Researcher: What surface does the binder cover on the S1 motif domain of Actinobacillus succinogenes exoribonuclease 2?

The target sequence is: KPEFQAEVQDCMRGGLRVQLLENGASVFVPASTIHPNKEEIQVNSDELAFYINGERRYKIGDIVNIQLTEVKEETRSLIGNLV

The starting 71-residue minibinder is: SMQEIEDDLYIRIFQVADIEDEDEALKEFKNLVRLTKKNGAEEELPDMAKFLVAKKGQGVKGKVLDIVKNA

Modeller: It covers strands and loops where the target's Met12, Phe28 and Ile79 form a hydrophobic patch, bordered by its charged Asp10, Arg17 and Lys38. Binder helix 1 lies across the patch, with helix 3 alongside. Every structure and outcome here is computed, and none is measured.

Researcher: In the first trial, how is binding affected by Q3L/D18K?

Modeller: Negatively, in the prediction. Asp18 on binder helix 1 forms a salt bridge with target Arg17, whereas lysine puts positive charge beside it, a likely cause of the loss. Binder position 3 only grazes target Ser32 either way.

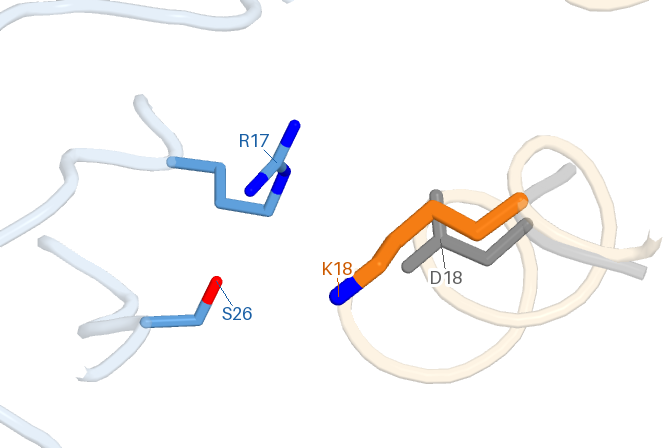
D18K near target Arg17 and Ser26, with the old side chain gray, the new one orange and target residues blue. Dashes in these pictures mark polar contacts in a single prediction; the text follows the consensus of the predictions, so the two can differ.

Researcher: What's the predicted effect of I11F/I13M on binding?

Modeller: Negative. Ile11 on binder helix 1 nestles against target Phe28, Thr75, Ser77 and Ile79. Phenylalanine loses the Ile79 contact, suggesting that a flat ring fits less well than a branched chain. Binder position 13 touches target Met12 as either residue.

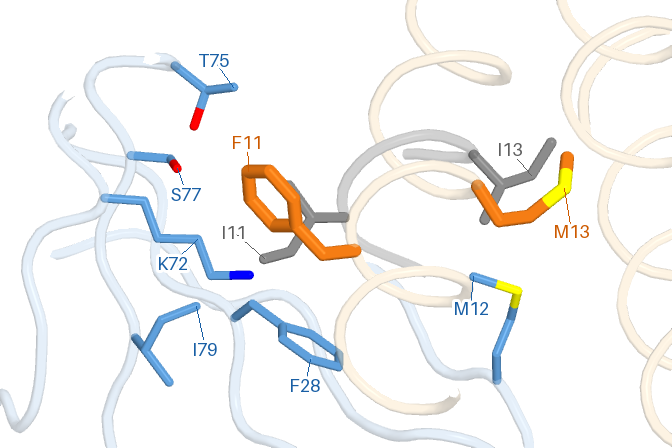
I11F/I13M with target Met12, Phe28, Thr75, Ser77 and Ile79.

Researcher: Give me a call on E44T/M48W: keep, cut, or indifferent?

Modeller: Cut; predicted binding worsens. On binder helix 3, Trp48 rests against target Met12, which methionine hardly reaches, but Thr44 gives up the salt bridge to target Lys38. Binder Ile13 also loses target Met12, so the bulky ring may disturb nearby packing.

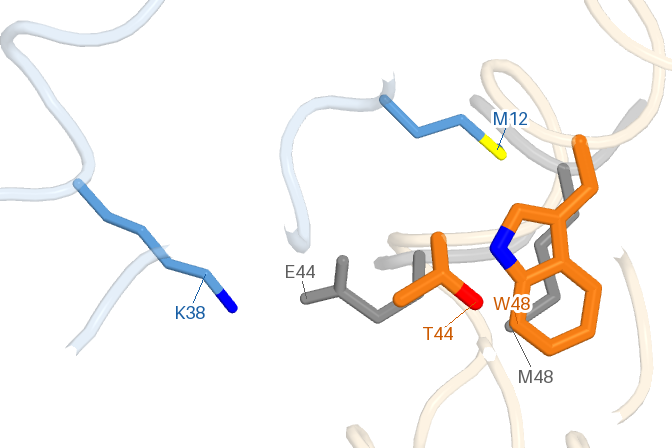
E44T/M48W with target Met12 and Lys38.

Researcher: True or false: N31K/L65D strengthens binding.

Modeller: False; predicted binding is essentially unchanged. These positions, on binder helices 2 and 4, make no lasting contact with the target before or after.

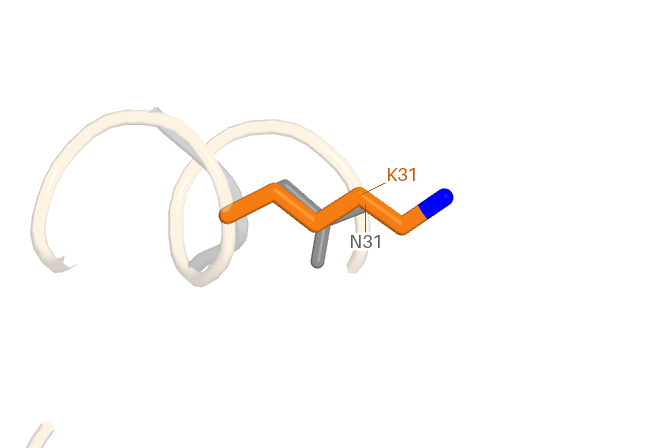
N31K, with no target residue near enough to draw.

Researcher: Is the Q3E/V60I variant worse at binding than the running best?

Modeller: No, it is predicted to be equivalent. Glu3 on binder helix 1 turns a glancing contact with target Ser32 into a hydrogen bond, perhaps worth little because water competes for such groups. Position 60, on binder helix 4, stays off the target.

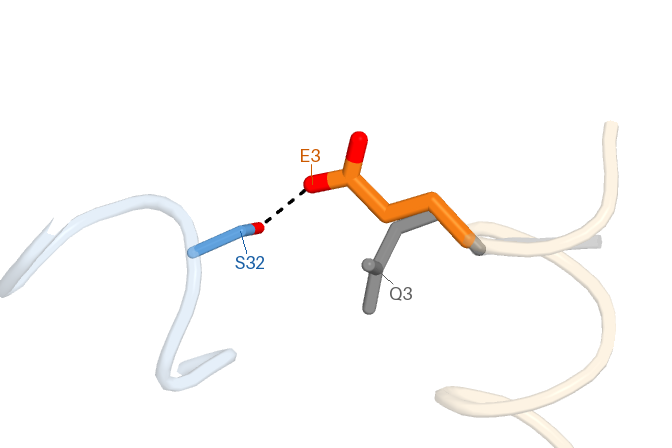
Q3E beside target Ser32.

Researcher: How would you describe the predicted impact of Y10Q/I13V on binding?

Modeller: Negligible, most likely. On binder helix 1, Gln10 keeps tyrosine's contacts with target Met12, Gly14 and Phe28 and adds a hydrogen bond to the Gly14 backbone, which may compensate for the ring. The binder's smaller Val13 still reaches target Met12.

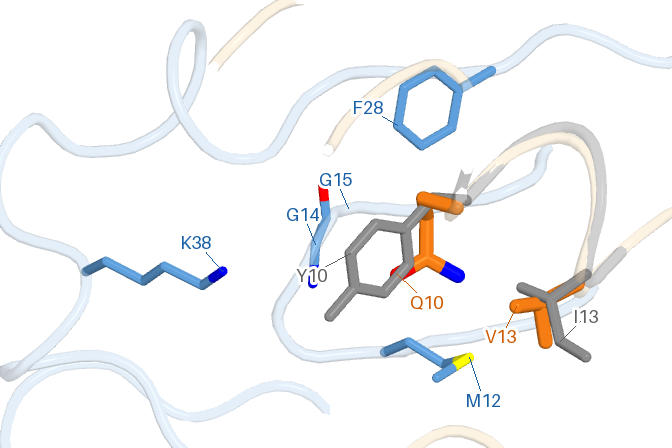
Y10Q/I13V with target Met12, Gly14 and Phe28.

Researcher: How is binding affected by F14Y/E44Q?

Modeller: Negatively, as modelled. Phe14 on binder helix 1 sits among target Asp10, Met12, Leu16, Arg17 and Phe28. Tyrosine keeps these neighbours and hydrogen bonds to the target backbone at Met12 and Gly15, though that may not repay stripping water from its hydroxyl. Binder Gln44 also loses the bridge to target Lys38, which binder Glu43 picks up.

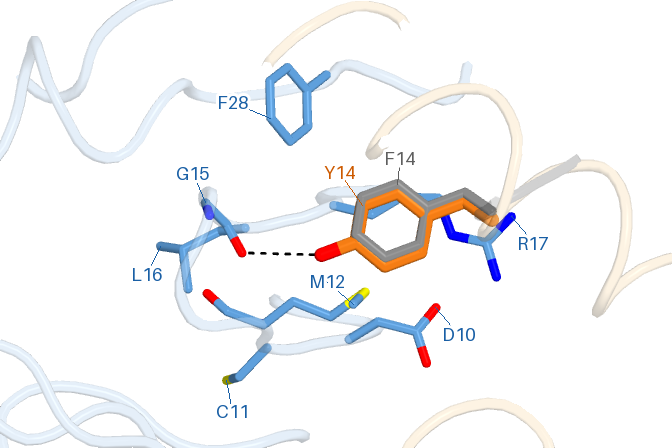
F14Y among target Met12, Gly15, Arg17 and Phe28.

Researcher: What's the expected effect of D7L/I13V on binding?

Modeller: Negative. Asp7 on binder helix 1 lies against target Phe28 and Pro30, and leucine also reaches target Lys72 and Ile79. Binder Val13 keeps target Met12, while binder Phe14 loses target Leu16. The contacts don't clearly explain the decline.

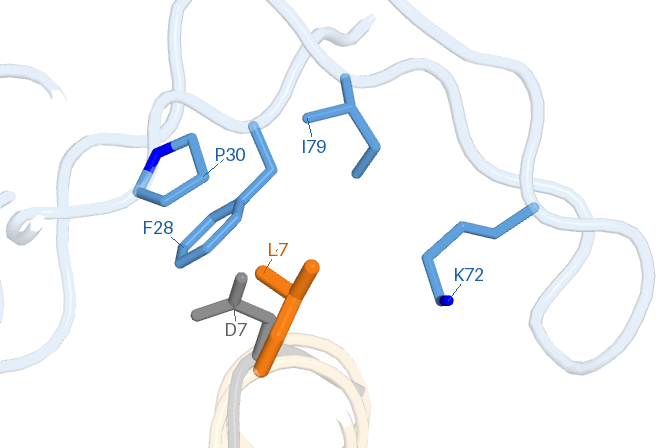
D7L with target Phe28, Pro30, Lys72 and Ile79.

Researcher: Your call on F14Y/D47V: keep, cut, or indifferent?

Modeller: Cut; predicted binding worsens greatly. Binder Tyr14 adds a hydrogen bond to the backbone of target Gly15. On binder helix 3, Asp47 skims target Met12 and Arg13, whereas valine settles against Met12. Burying a hydroxyl and removing an acid near arginine could both be costly.

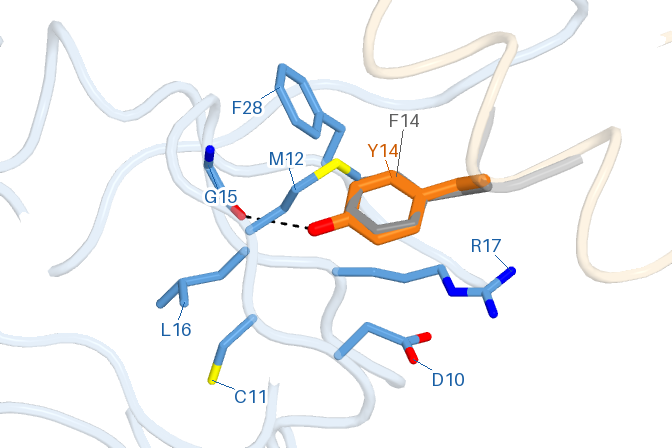
F14Y with target Asp10, Met12, Gly15 and Phe28.

Researcher: True or false: D7N/K50E strengthens binding.

Modeller: True, predicted binding improves, and this replaces the starting design as the running best. Binder Asn7 keeps aspartate's contacts with target Phe28 and Pro30 without holding a charge against those nonpolar rings. On binder helix 3, Glu50 hydrogen bonds to target Ser45, where lysine has no stable partner. Either mutation could be responsible.

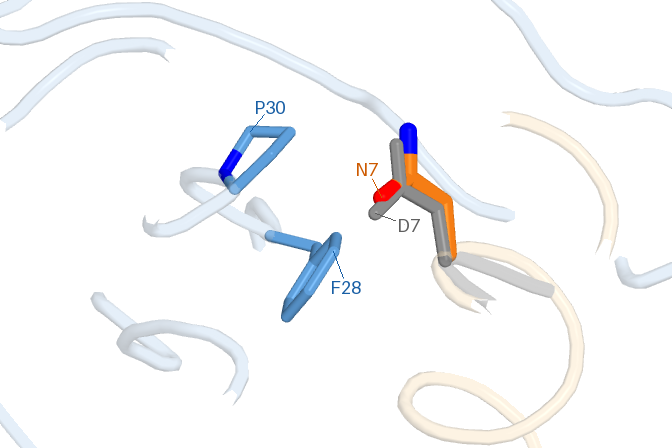
D7N against target Phe28 and Pro30.

Researcher: Is Q3E/A25F worse at binding than that running best?

Modeller: No, it is computed to be equivalent. Binder Glu3 again gains a hydrogen bond to target Ser32, while position 25 on binder helix 2 remains out of contact. Binder Ile11 loses target Thr75 and Ile79, possibly offsetting any gain.

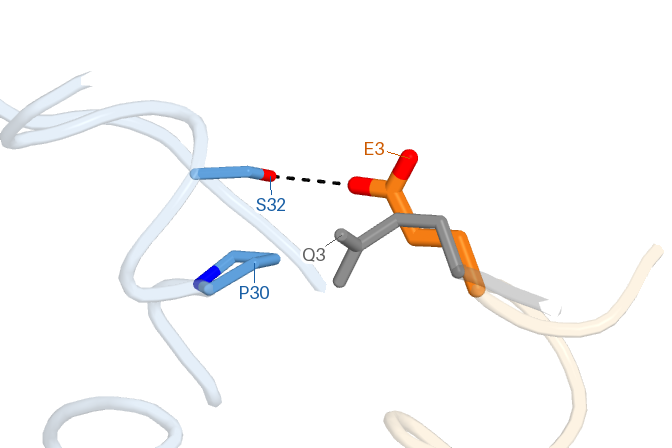
Q3E near target Pro30 and Ser32.

Researcher: How would you describe the impact of M48F/K69E on binding?

Modeller: Slightly positive, most likely, and on that prediction both mutations carry forward. Binder Phe48 packs against target Met12, which methionine only brushes, and aromatic rings often pair well with sulfur. Position 69 on binder helix 4 touches no target residue either way, though its charge reversal may contribute.

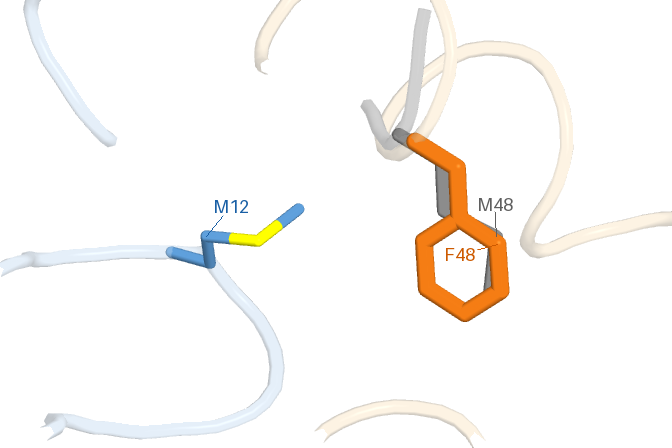
M48F beside target Met12.

Researcher: How is binding affected by K27R/E43D?

Modeller: It isn't, really, in the prediction. Both mutations preserve charge, on binder helices 2 and 3, and neither the old nor the new side chains consistently reach the target.

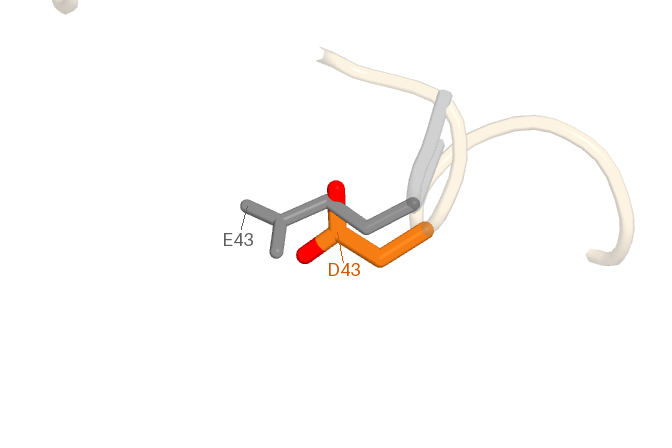
E43D, with no target residue close enough to show.

Researcher: What's the predicted effect of F14Y/F51V on binding, briefly?

Modeller: Strongly negative. Binder Tyr14 again adds hydrogen bonds to the target backbone at Met12 and Gly15. On binder helix 3, Phe51 spans target Asp10 and Met12, but valine reaches only Met12, and binder Lys55 loses its salt bridge to that aspartate. Those losses plausibly compound a poorly accommodated hydroxyl.

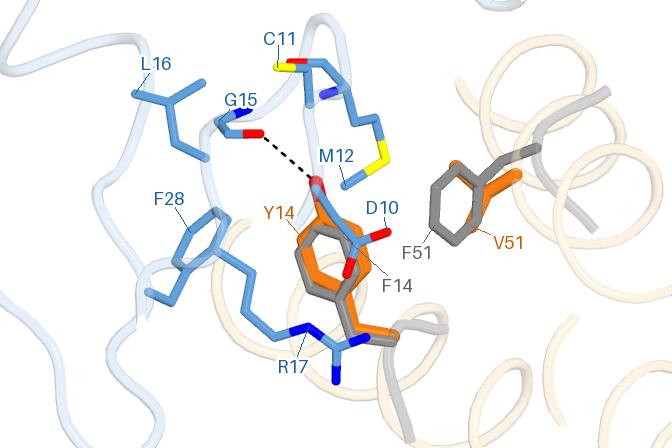
F14Y/F51V with target Asp10, Met12, Gly15 and Arg17.

Researcher: Keep, cut, or indifferent on F14A/E50H?

Modeller: Indifferent; predicted binding is flat, so the running best stands. Binder Ala14 retains target Met12 and Arg17 but loses Asp10 and Phe28, and binder His50 gives up the hydrogen bond to target Ser45. A salt bridge from binder Glu6 to target Lys38 appears, but the contacts don't fully explain this tolerance.

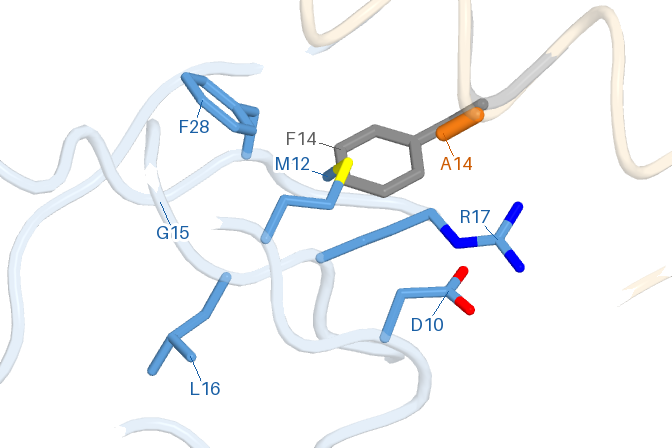
F14A with target Asp10, Met12, Arg17 and Phe28.

Researcher: True or false: F14Q/Q15L strengthens binding.

Modeller: False; modelled binding hardly changes. Binder Gln14 also lets go of target Asp10 and Phe28. Next to it, Leu15 leans on target Thr75, which glutamine scarcely meets in the running best, and this may offset the missing ring.

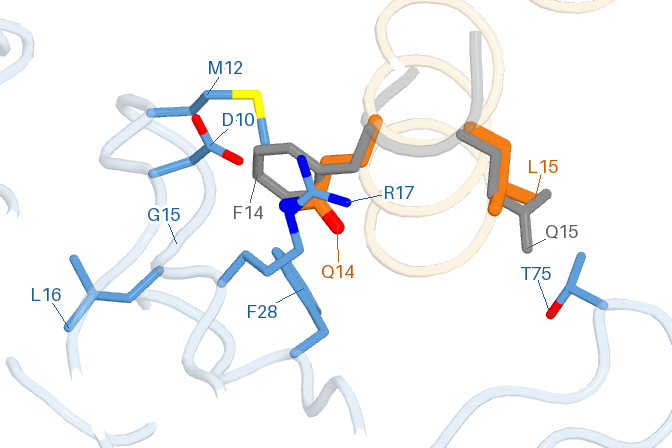
F14Q/Q15L with target Met12, Arg17, Phe28 and Thr75.

Researcher: Is the I13M/E20L variant worse at binding than the running best?

Modeller: No, it is predicted to be better, and becomes the running best. The binder's longer, flexible Met13 firms up a marginal contact with target Met12, and binder Phe14 regains target Leu16. Position 20, in a binder loop, stays clear of the target, but an indirect contribution can't be excluded.

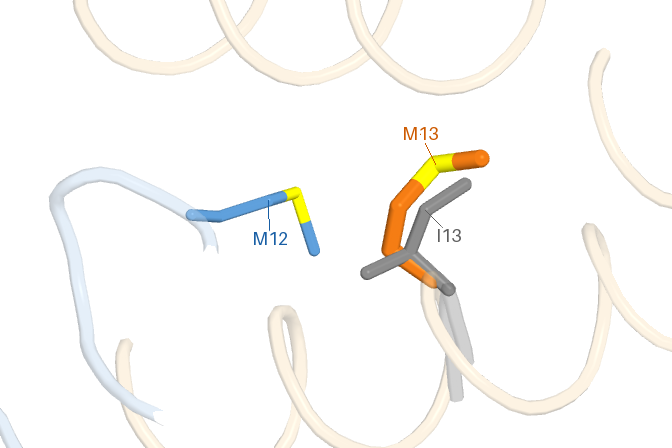
I13M beside target Met12.

Researcher: How would you describe the expected impact of K27R/E42D on binding?

Modeller: Negligible, most likely. These conservative mutations on binder helices 2 and 3 involve side chains that engage the target in neither form.

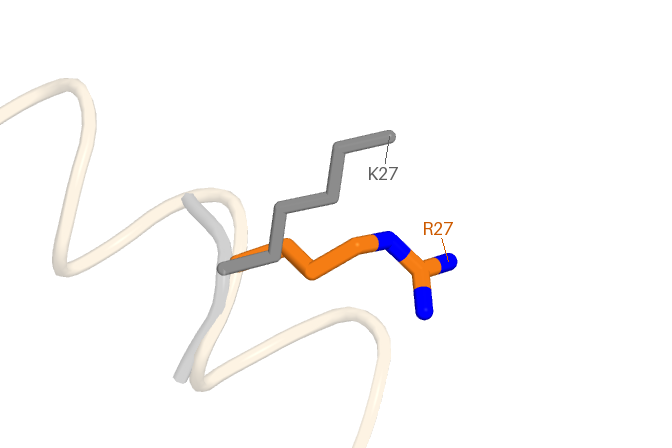
K27R, with no target residue within drawing distance.

Researcher: How is binding affected by N7D/E44L?

Modeller: Hardly at all, as predicted, so neither mutation is kept. Binder Asp7 retains target Phe28 and Pro30. Binder Leu44 loses the salt bridge to target Lys38, but binder Glu43 takes it over, which may cushion the change.

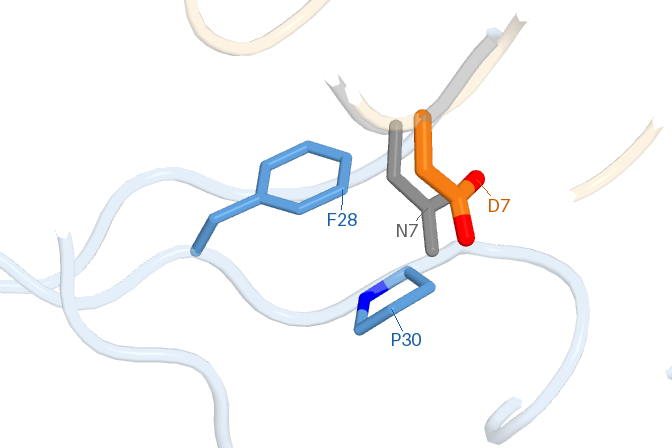
N7D against target Phe28 and Pro30.

Researcher: Which design is best overall?

Modeller: The one combining D7N/K50E, M48F/K69E and I13M/E20L. It is predicted to bind far better than the start, with a confidently modelled interface.

Its sequence is: SMQEIENDLYIRMFQVADILDEDEALKEFKNLVRLTKKNGAEEELPDFAEFLVAKKGQGVKGKVLDIVENA

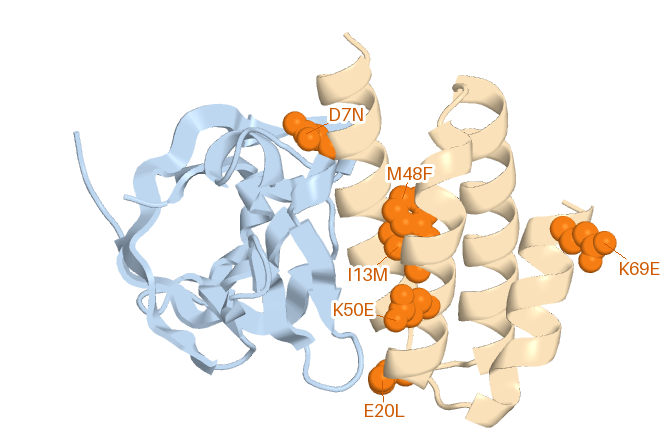
The final complex, with the target pale blue, the binder pale orange and side chains that differ from the start as orange spheres.

Researcher: What does this target want from a binder?

Modeller: The predictions favor surrounding target Met12 with hydrophobic side chains: binder Tyr10, Met13, Phe14, Phe48 and Phe51. They also favor branched Ile11 on the binder, against target Phe28 and Ile79. Around that patch, the favored binder offers neutral Asn7 to target Pro30, acidic Asp18 to target Arg17, basic Lys55 to target Asp10, and Glu50 as a hydrogen bond partner for target Ser45.

Because the mutations come in pairs, individual credit is an inference. Binder Met13 appears in both a losing and a winning pair, and restoring Asp7 alongside Leu44 changes little. Glutamine at binder position 10, and alanine or glutamine at 14, are tolerated in their pairs, so those rings seem replaceable.

The predictions argue most consistently against tyrosine at binder position 14, since every variant carrying it fares worse despite added hydrogen bonds. More tentatively, they favor a binder that avoids positive charge at 18, leucine at 7, phenylalanine at 11, tryptophan at 48 and valine at 47 or 51.